Side-Chain Substitutions in a Minibinder Against an Mov34/MPN/PAD-1 Family Protein

An arginine on a helix of the target reaches into a cluster of acidic side chains on the starting binder. Beside it lies a nonpolar patch, bordered by further arginines. The target is an Mov34/MPN/PAD-1 family protein from Agathobaculum, possibly a single domain of it, and the binder has 86 residues. All structures and binding outcomes here come from computation, not experiment.

Target sequence: MYISPKVLTEIMDTIGRQKPECGGILAADQNGGIADYYFDADAGVGNATYIPSRLPIQDFVRKHWSGPALRFCGVVHSHPPCSPCVPSNVDIQMACRIMRANRMERLYLLIVQGEKCRLFCVAAHGKDELSSCIEEKIET

Starting binder sequence: GAIEKLKEFFFFMVMLLRQNPGEVPEKEVQVLEELIEIAPNLSEEEVKEEVKKKVKEAGLSEEDEEWVLEVMEDFLEDLREVRARQ

The two are predicted to dock like this:
Amino acid sequence: MYISPKVLTEIMDTIGRQKPECGGILAADQNGGIADYYFDADAGVGNATYIPSRLPIQDFVRKHWSGPALRFCGVVHSHPPCSPCVPSNVDIQMACRIMRANRMERLYLLIVQGEKCRLFCVAAHGKDELSSCIEEKIET
Amino acid sequence: GAIEKLKEFFFFMVMLLRQNPGEVPEKEVQVLEELIEIAPNLSEEEVKEEVKKKVKEAGLSEEDEEWVLEVMEDFLEDLREVRARQ
């Protein structure tokens, strides 16, 4: 999965410099690579889970992702040192909720922990099948 | 509280539908936002009846009704879990 080096740098400069959990949102370009990122600076700090700031994100998406060039594709958030660097069951359920509400077949979850990050694809496999969560190699 | 955080999460998910303001029907988004707001004050049966009422009033399709109901079933499942922790 391609991720813009600029996006990775911005993620590590924002989420990577704050106390977990914090996060943001990701957009894919027409080639399917992650090409844009919004840091959710207004999210609550010190929570056990990342909770998106609805109104700031809504304003950003309407202003910057309102055309066909960029489409919301995922969520990035940090985990504290005591947590595994993989999506929790709560994270996967969140992804499934987002996919249903937005009629999406897949959602990317990027997990930041310390100086590392790992990318996962949550995908729906049709009616009556369990969703999958598969780690993807980050390519720059 | 915990219920208000749950509502904000579902409002966040629904706002993603507005990525292309001329592309997504405003009525579909409004129906979901209204339902999420009131659902904690209703029984689950009342929520299902309210889905039918609001979908009909907004002139939405049968496919849209099914989708609205699926999203609200997700909300109700999460609401039950939040209440079980209190």

Binder helix 1 lays mostly nonpolar side chains against target I57, F72, M94 and I98, while binder helix 4 faces target R97, R100 and R103. Each mutant carries one substitution in the binder and is compared with the incumbent, the best design up to that point.

1. L16I ranks about the same as the starting design, which remains the incumbent. In helix 1, binder L16 rests against target F72 and N102, and isoleucine touches the same residues. The two side chains are alike in size and hydrophobicity, and the site appears indifferent to where the chain branches.

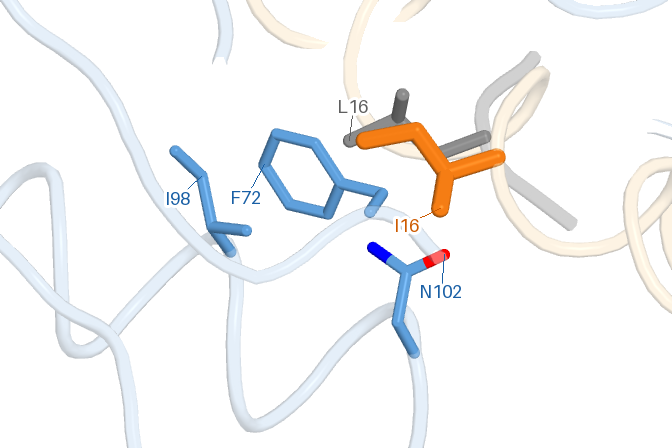
L16I beside target F72, I98 and N102, with the old side chain in gray, the new one in orange and target residues in blue. Each close-up shows one of several predicted models, with close polar atoms joined by dashes; some don't hold up in repeat predictions, and the text doesn't count them.

2. E77D leaves the ranking essentially unchanged and is not adopted. Binder E77, in helix 4, forms a salt bridge with target R97. Aspartate keeps the charge but is one methylene shorter and only grazes the arginine. The loss may be cheap because binder D74 and D78 also pair with R97.

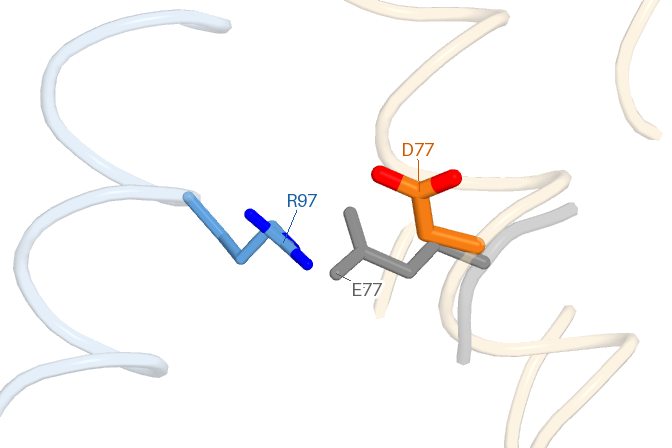
E77D and target R97.

3. M13F is predicted to bind worse, so methionine stays. Binder M13 lies against target R97 and I98, and its backbone hydrogen-bonds to target N102. Phenylalanine keeps these contacts and adds target M94, but further along helix 1, M15 loses target I57, L16 loses N102, and Q19 loses its hydrogen bond to the backbone of target F72. The rigid ring probably crowds the interface and shifts the helix.

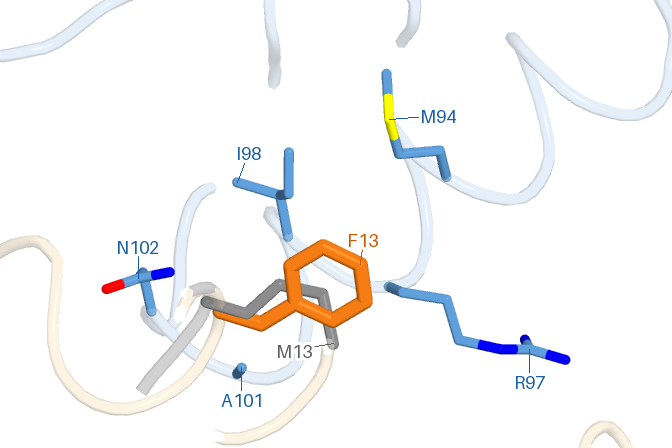
M13F with target M94, R97, I98, A101 and N102.

4. D78H ranks far worse and is discarded. Binder D78, in helix 4, makes a salt bridge with target R97. With histidine there, the prediction yields no reliable arrangement of the complex, so new contacts cannot be read. A likely cause is that a bulkier, mostly neutral ring cannot replace a carboxylate beside arginine.

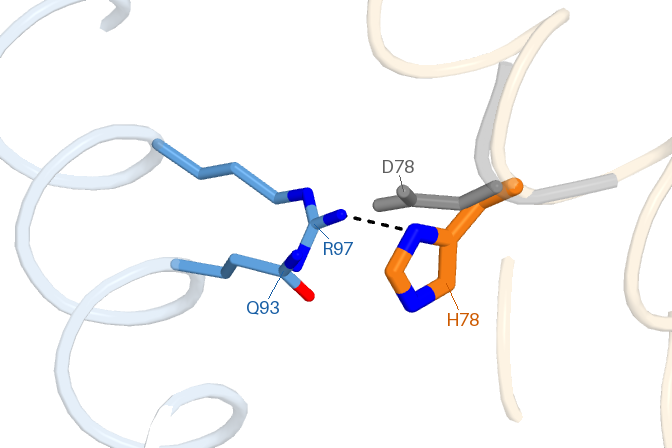
D78H near target Q93 and R97.

5. V71F is predicted to bind far worse, and the incumbent stands. Binder V71, in helix 4, only brushes target R100 and A101. The new ring presses against A101, while the salt bridges from binder E70 to target R100 and from binder E23 to target R71 disappear, as does the contact of binder F12 with target R54. There seems to be too little room for a ring.

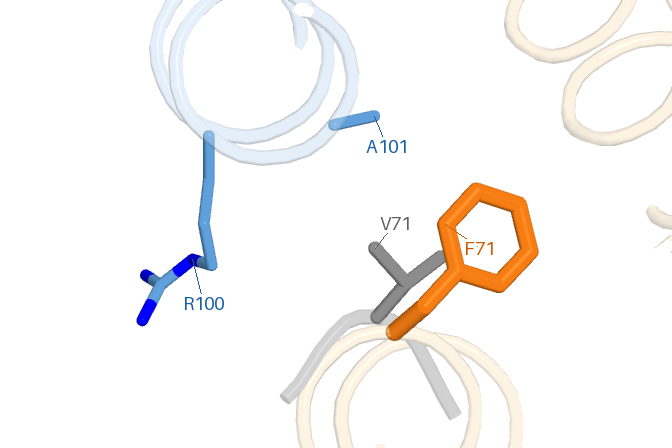
V71F facing target R100 and A101.

6. E8K ranks worse and is set aside. Binder E8, in helix 1, forms a salt bridge with target R54. Lysine reverses the charge and lies against target I51 instead. Binder E33 picks up R54, but the bridges from binder E23 to target R71 and from binder D64 to target R103 are lost. The arginine appears to favor an acidic partner at position 8.

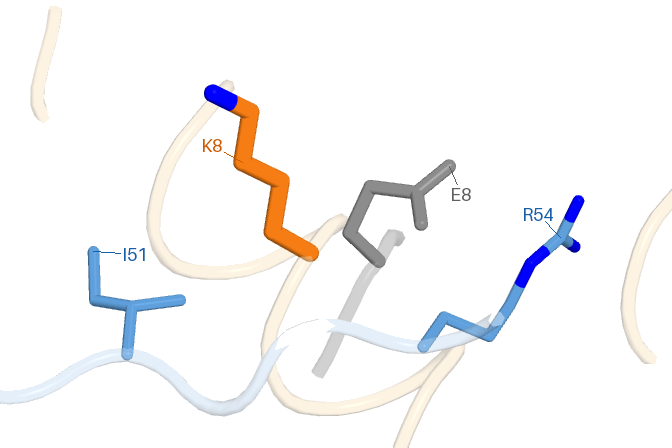
E8K with target I51 and R54.

7. E70G is predicted to bind better and becomes the incumbent. Binder E70, in helix 4, forms a salt bridge with target R100, whereas glycine makes only marginal contact with it. The contacts do not explain the gain, particularly as glycine tends to destabilize helices. One possibility is that removing the side chain lets helix 4 settle closer, while binder D74 still supplies R100 with an opposite charge.

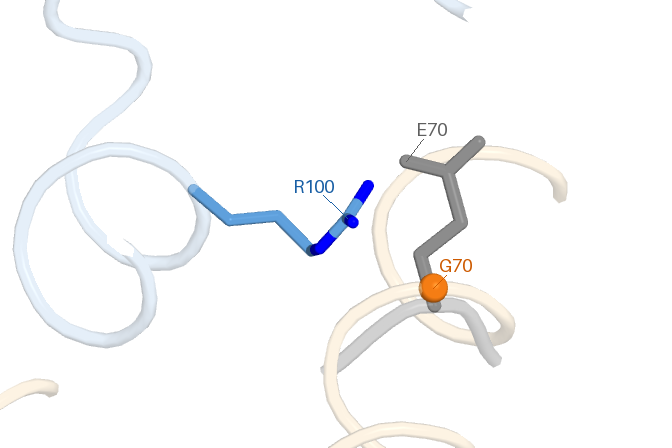
E70G beside target R100.

8. F12Q ranks worse than the E70G incumbent, and phenylalanine is retained. Binder F12, in helix 1, nestles among target P52, R54 and I57. Glutamine still reaches R54 and I57 but loses P52, and the salt bridge from binder E8 to R54 breaks. A flexible polar amide is probably a poor substitute for a broad nonpolar ring in this hollow.

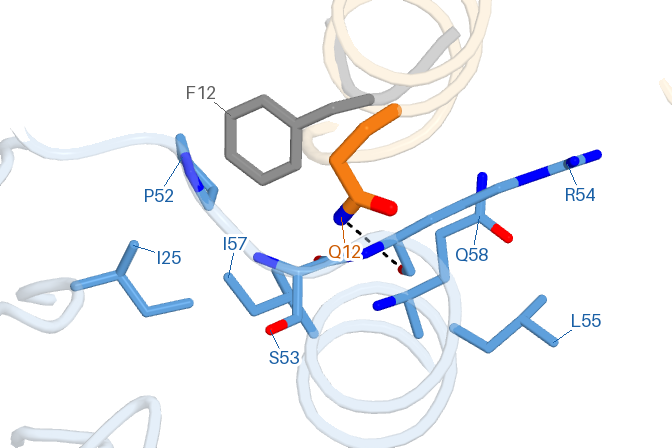
F12Q among target P52, R54, I57 and their neighbors.

9. V71Y is predicted to bind far worse and is dropped. In the incumbent, binder V71 sits against both target R100 and A101, but tyrosine keeps only A101. Helix 1 is affected too, with binder F12 leaving target R54 for target I25 and F72. Since phenylalanine and tyrosine both incur a large penalty, bulk is a likelier cause than the hydroxyl group.

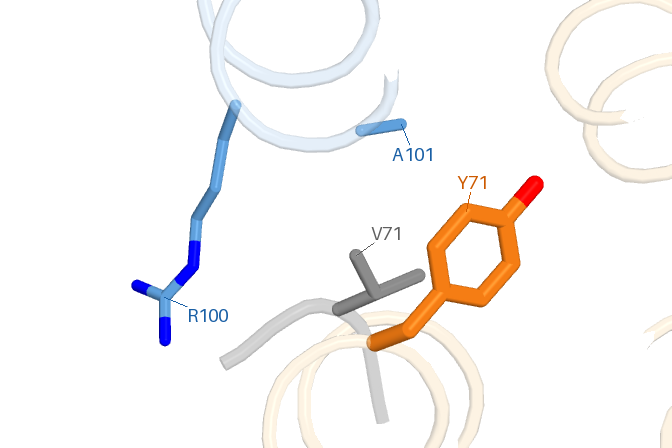
V71Y facing target R100 and A101.

10. E8A ranks far worse, leaving the incumbent in place. The salt bridge from binder E8 to target R54 is gone, and alanine makes no lasting contact with the target. A new contact between binder Q19 and target F72 does not compensate. Together with E8K, this suggests that the glutamate itself is valuable, since the ranking falls even when no opposing charge is introduced.

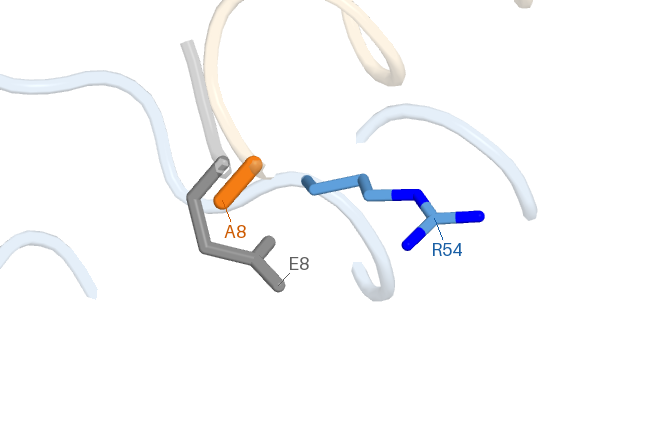
E8A and target R54.

11. F12I is predicted to bind far worse and is not kept. Isoleucine touches target P52, S53 and R54 but loses the contact that binder F12 makes with target I57. Binder L16 also parts from target N102, and binder Q19 from target V61. Hydrophobicity alone thus seems insufficient. Both this result and F12Q fit a need for the reach and flat shape of the ring.

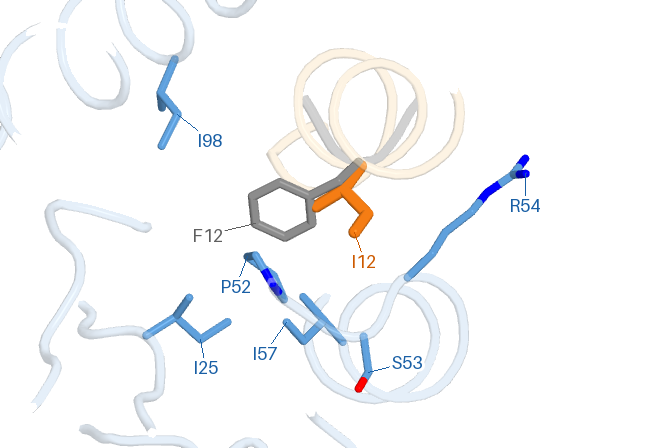
F12I among target P52, S53, R54 and I57.

12. D74F ranks worse, and aspartate stays. Binder D74, in helix 4, lies against target R97 and R100 and forms salt bridges with both. Phenylalanine touches the same arginines but cannot balance their charge. Although aromatic rings can stack against arginine, here that appears to be worth less than the ion pairs.

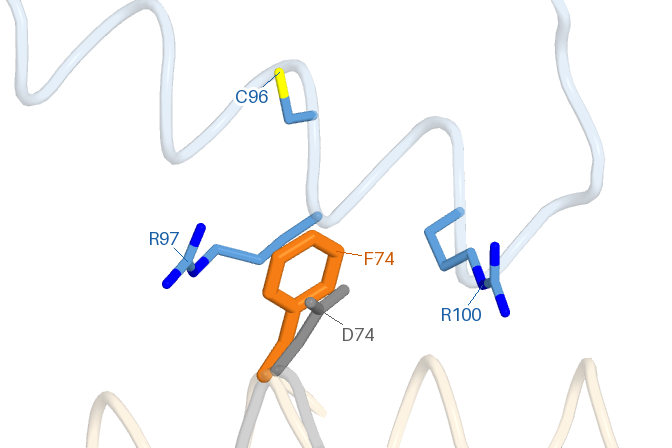
D74F with target C96, R97 and R100.

13. L16T ranks about level with the incumbent and does not replace it. Binder L16 contacts target F72 and N102, whereas the smaller, more polar threonine meets target I57 and Q58. Neighboring contacts rearrange: binder L17 takes up F72, while binder M15 loses Q58. Such compensation may explain why threonine is tolerated, and with L16I it marks position 16 as fairly permissive.

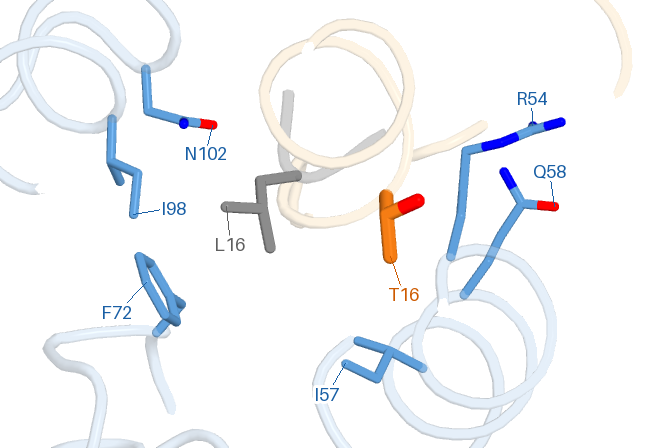
L16T with target I57, Q58, F72 and N102.

14. W67F is predicted to bind better, and E70G+W67F becomes the incumbent. Binder W67, in helix 4, lies against target A101 and R103 and hydrogen-bonds to the backbone of target R100 and A101. Phenylalanine gives up the hydrogen bonds but stays against A101 and R103. In helix 1, F12 gains target I25, Q19 gains target F72, and R18 forms a hydrogen bond with target Q58. The smaller ring may let the whole binder seat more comfortably.

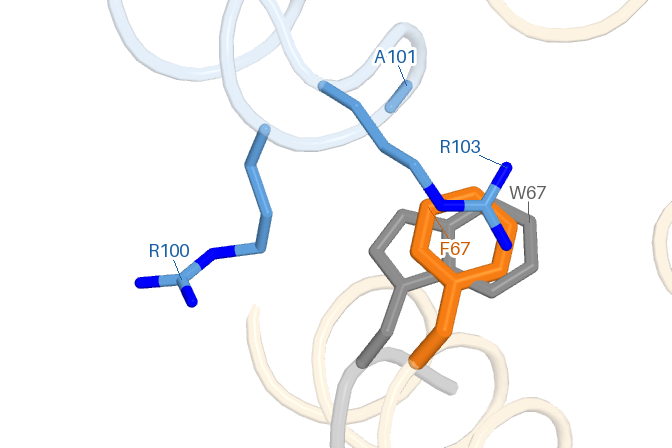
W67F beside target R100, A101 and R103.

15. F10Q ranks far worse and is discarded. Binder F10, in helix 1, only skims target R97, and glutamine has no persistent target contact. Binder F9 loses R97, binder M13 loses target A101, and the hydrogen bond from binder R18 to target Q58 disappears. The direct contact seems too slight to explain so large a drop. The ring may instead support the binder's own fold or position its neighbors.

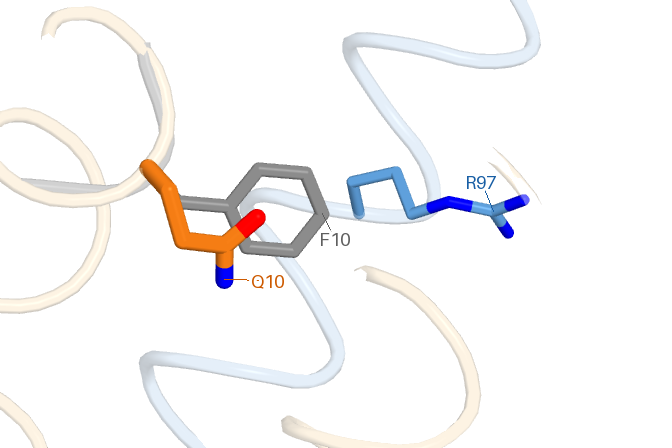
F10Q near target R97.

16. M13A ranks better, making E70G+W67F+M13A the incumbent. Binder M13 spans target R97, I98 and A101. Alanine touches only I98 of these, and the backbone hydrogen bond to target N102 survives. Binder F10 now settles against R97, F12 against I98, and V71 against target R100, although L16 and Q19 lose some contacts. Read alongside M13F, this suggests a tight spot where a small, helix-favoring residue lets its neighbors approach the target.

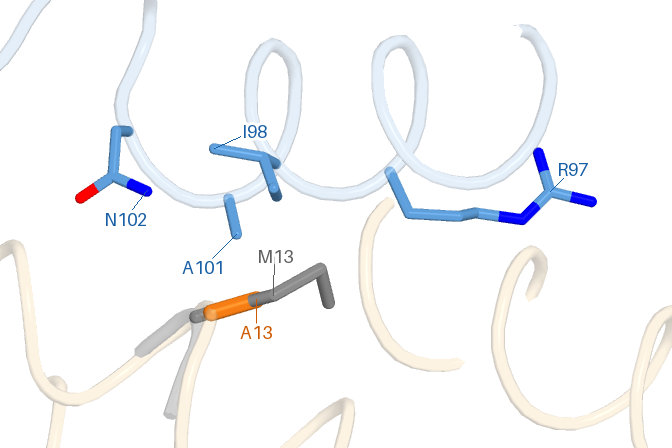
M13A with target R97, I98, A101 and N102.

17. F9I is predicted to bind worse, so the incumbent holds. Binder F9, in helix 1, now covers target M94, R97 and I98, but isoleucine reaches only M94. On helix 4, D64 loses its salt bridge with target R103, and V71 loses target A101. As at position 12, a shorter branched side chain seems unable to cover the surface that a ring does.

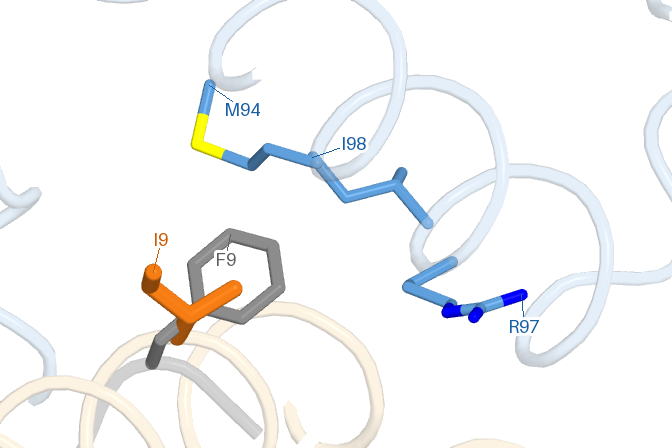
F9I against target M94, R97 and I98.

18. V14A makes no clear difference to the ranking and is not carried forward. Binder V14, in helix 1, has only a glancing contact with target A101, and alanine has no consistent one. The valine probably contributes little to the interface, so trimming it costs little.

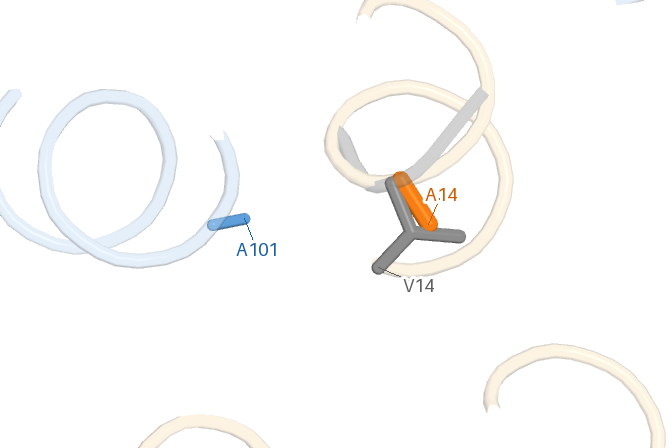
V14A near target A101.

19. F11W is predicted to bind about as well as the incumbent, which is retained. Binder F11, in helix 1, lies along target R54, and tryptophan does the same without finding another partner. Either ring can presumably rest against the arginine, with space to spare for the larger one.

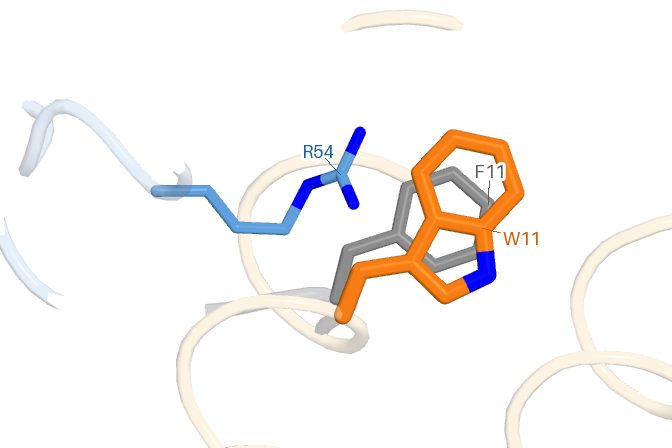
F11W beside target R54.

The best design overall is E70G+W67F+M13A. It ranks far better than the starting design, and its interface is predicted with confidence. Each retained substitution makes a side chain smaller.

Final binder sequence: GAIEKLKEFFFFAVMLLRQNPGEVPEKEVQVLEELIEIAPNLSEEEVKEEVKKKVKEAGLSEEDEEFVLGVMEDFLEDLREVRARQ

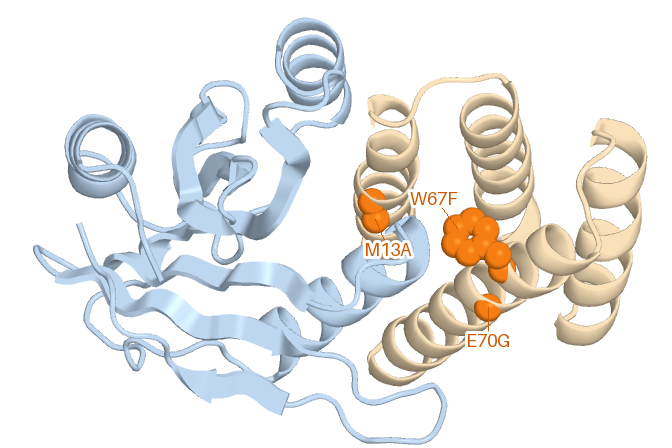
The whole final complex, with the target in pale blue, the binder in pale orange and the side chains that differ from the start as orange spheres.

The predictions favor a binder that covers the target's nonpolar patch with aromatic rings and meets the surrounding arginines with well-placed acids. On helix 1, phenylalanine is preferred at position 9, over target M94, R97 and I98, and at position 12, against target I25, P52, I57 and I98. Binder F10 is also worth keeping, though its role may be indirect. The acids that appear to matter most are binder E8 for target R54, binder D74 for target R97 and R100, and binder D78 for R97.

Where the binder approaches target I98, R100 and A101, the predictions favor modest size: alanine at position 13, phenylalanine over tryptophan at 67, glycine over glutamate at 70, and valine over an aromatic residue at 71. Binder positions 11, 14, 16 and 77 tolerate the replacements tried. The changes to avoid are rings at 13 or 71, isoleucine at 9 or 12, glutamine at 10 or 12, and loss of the negative charge at 8, 74 or 78.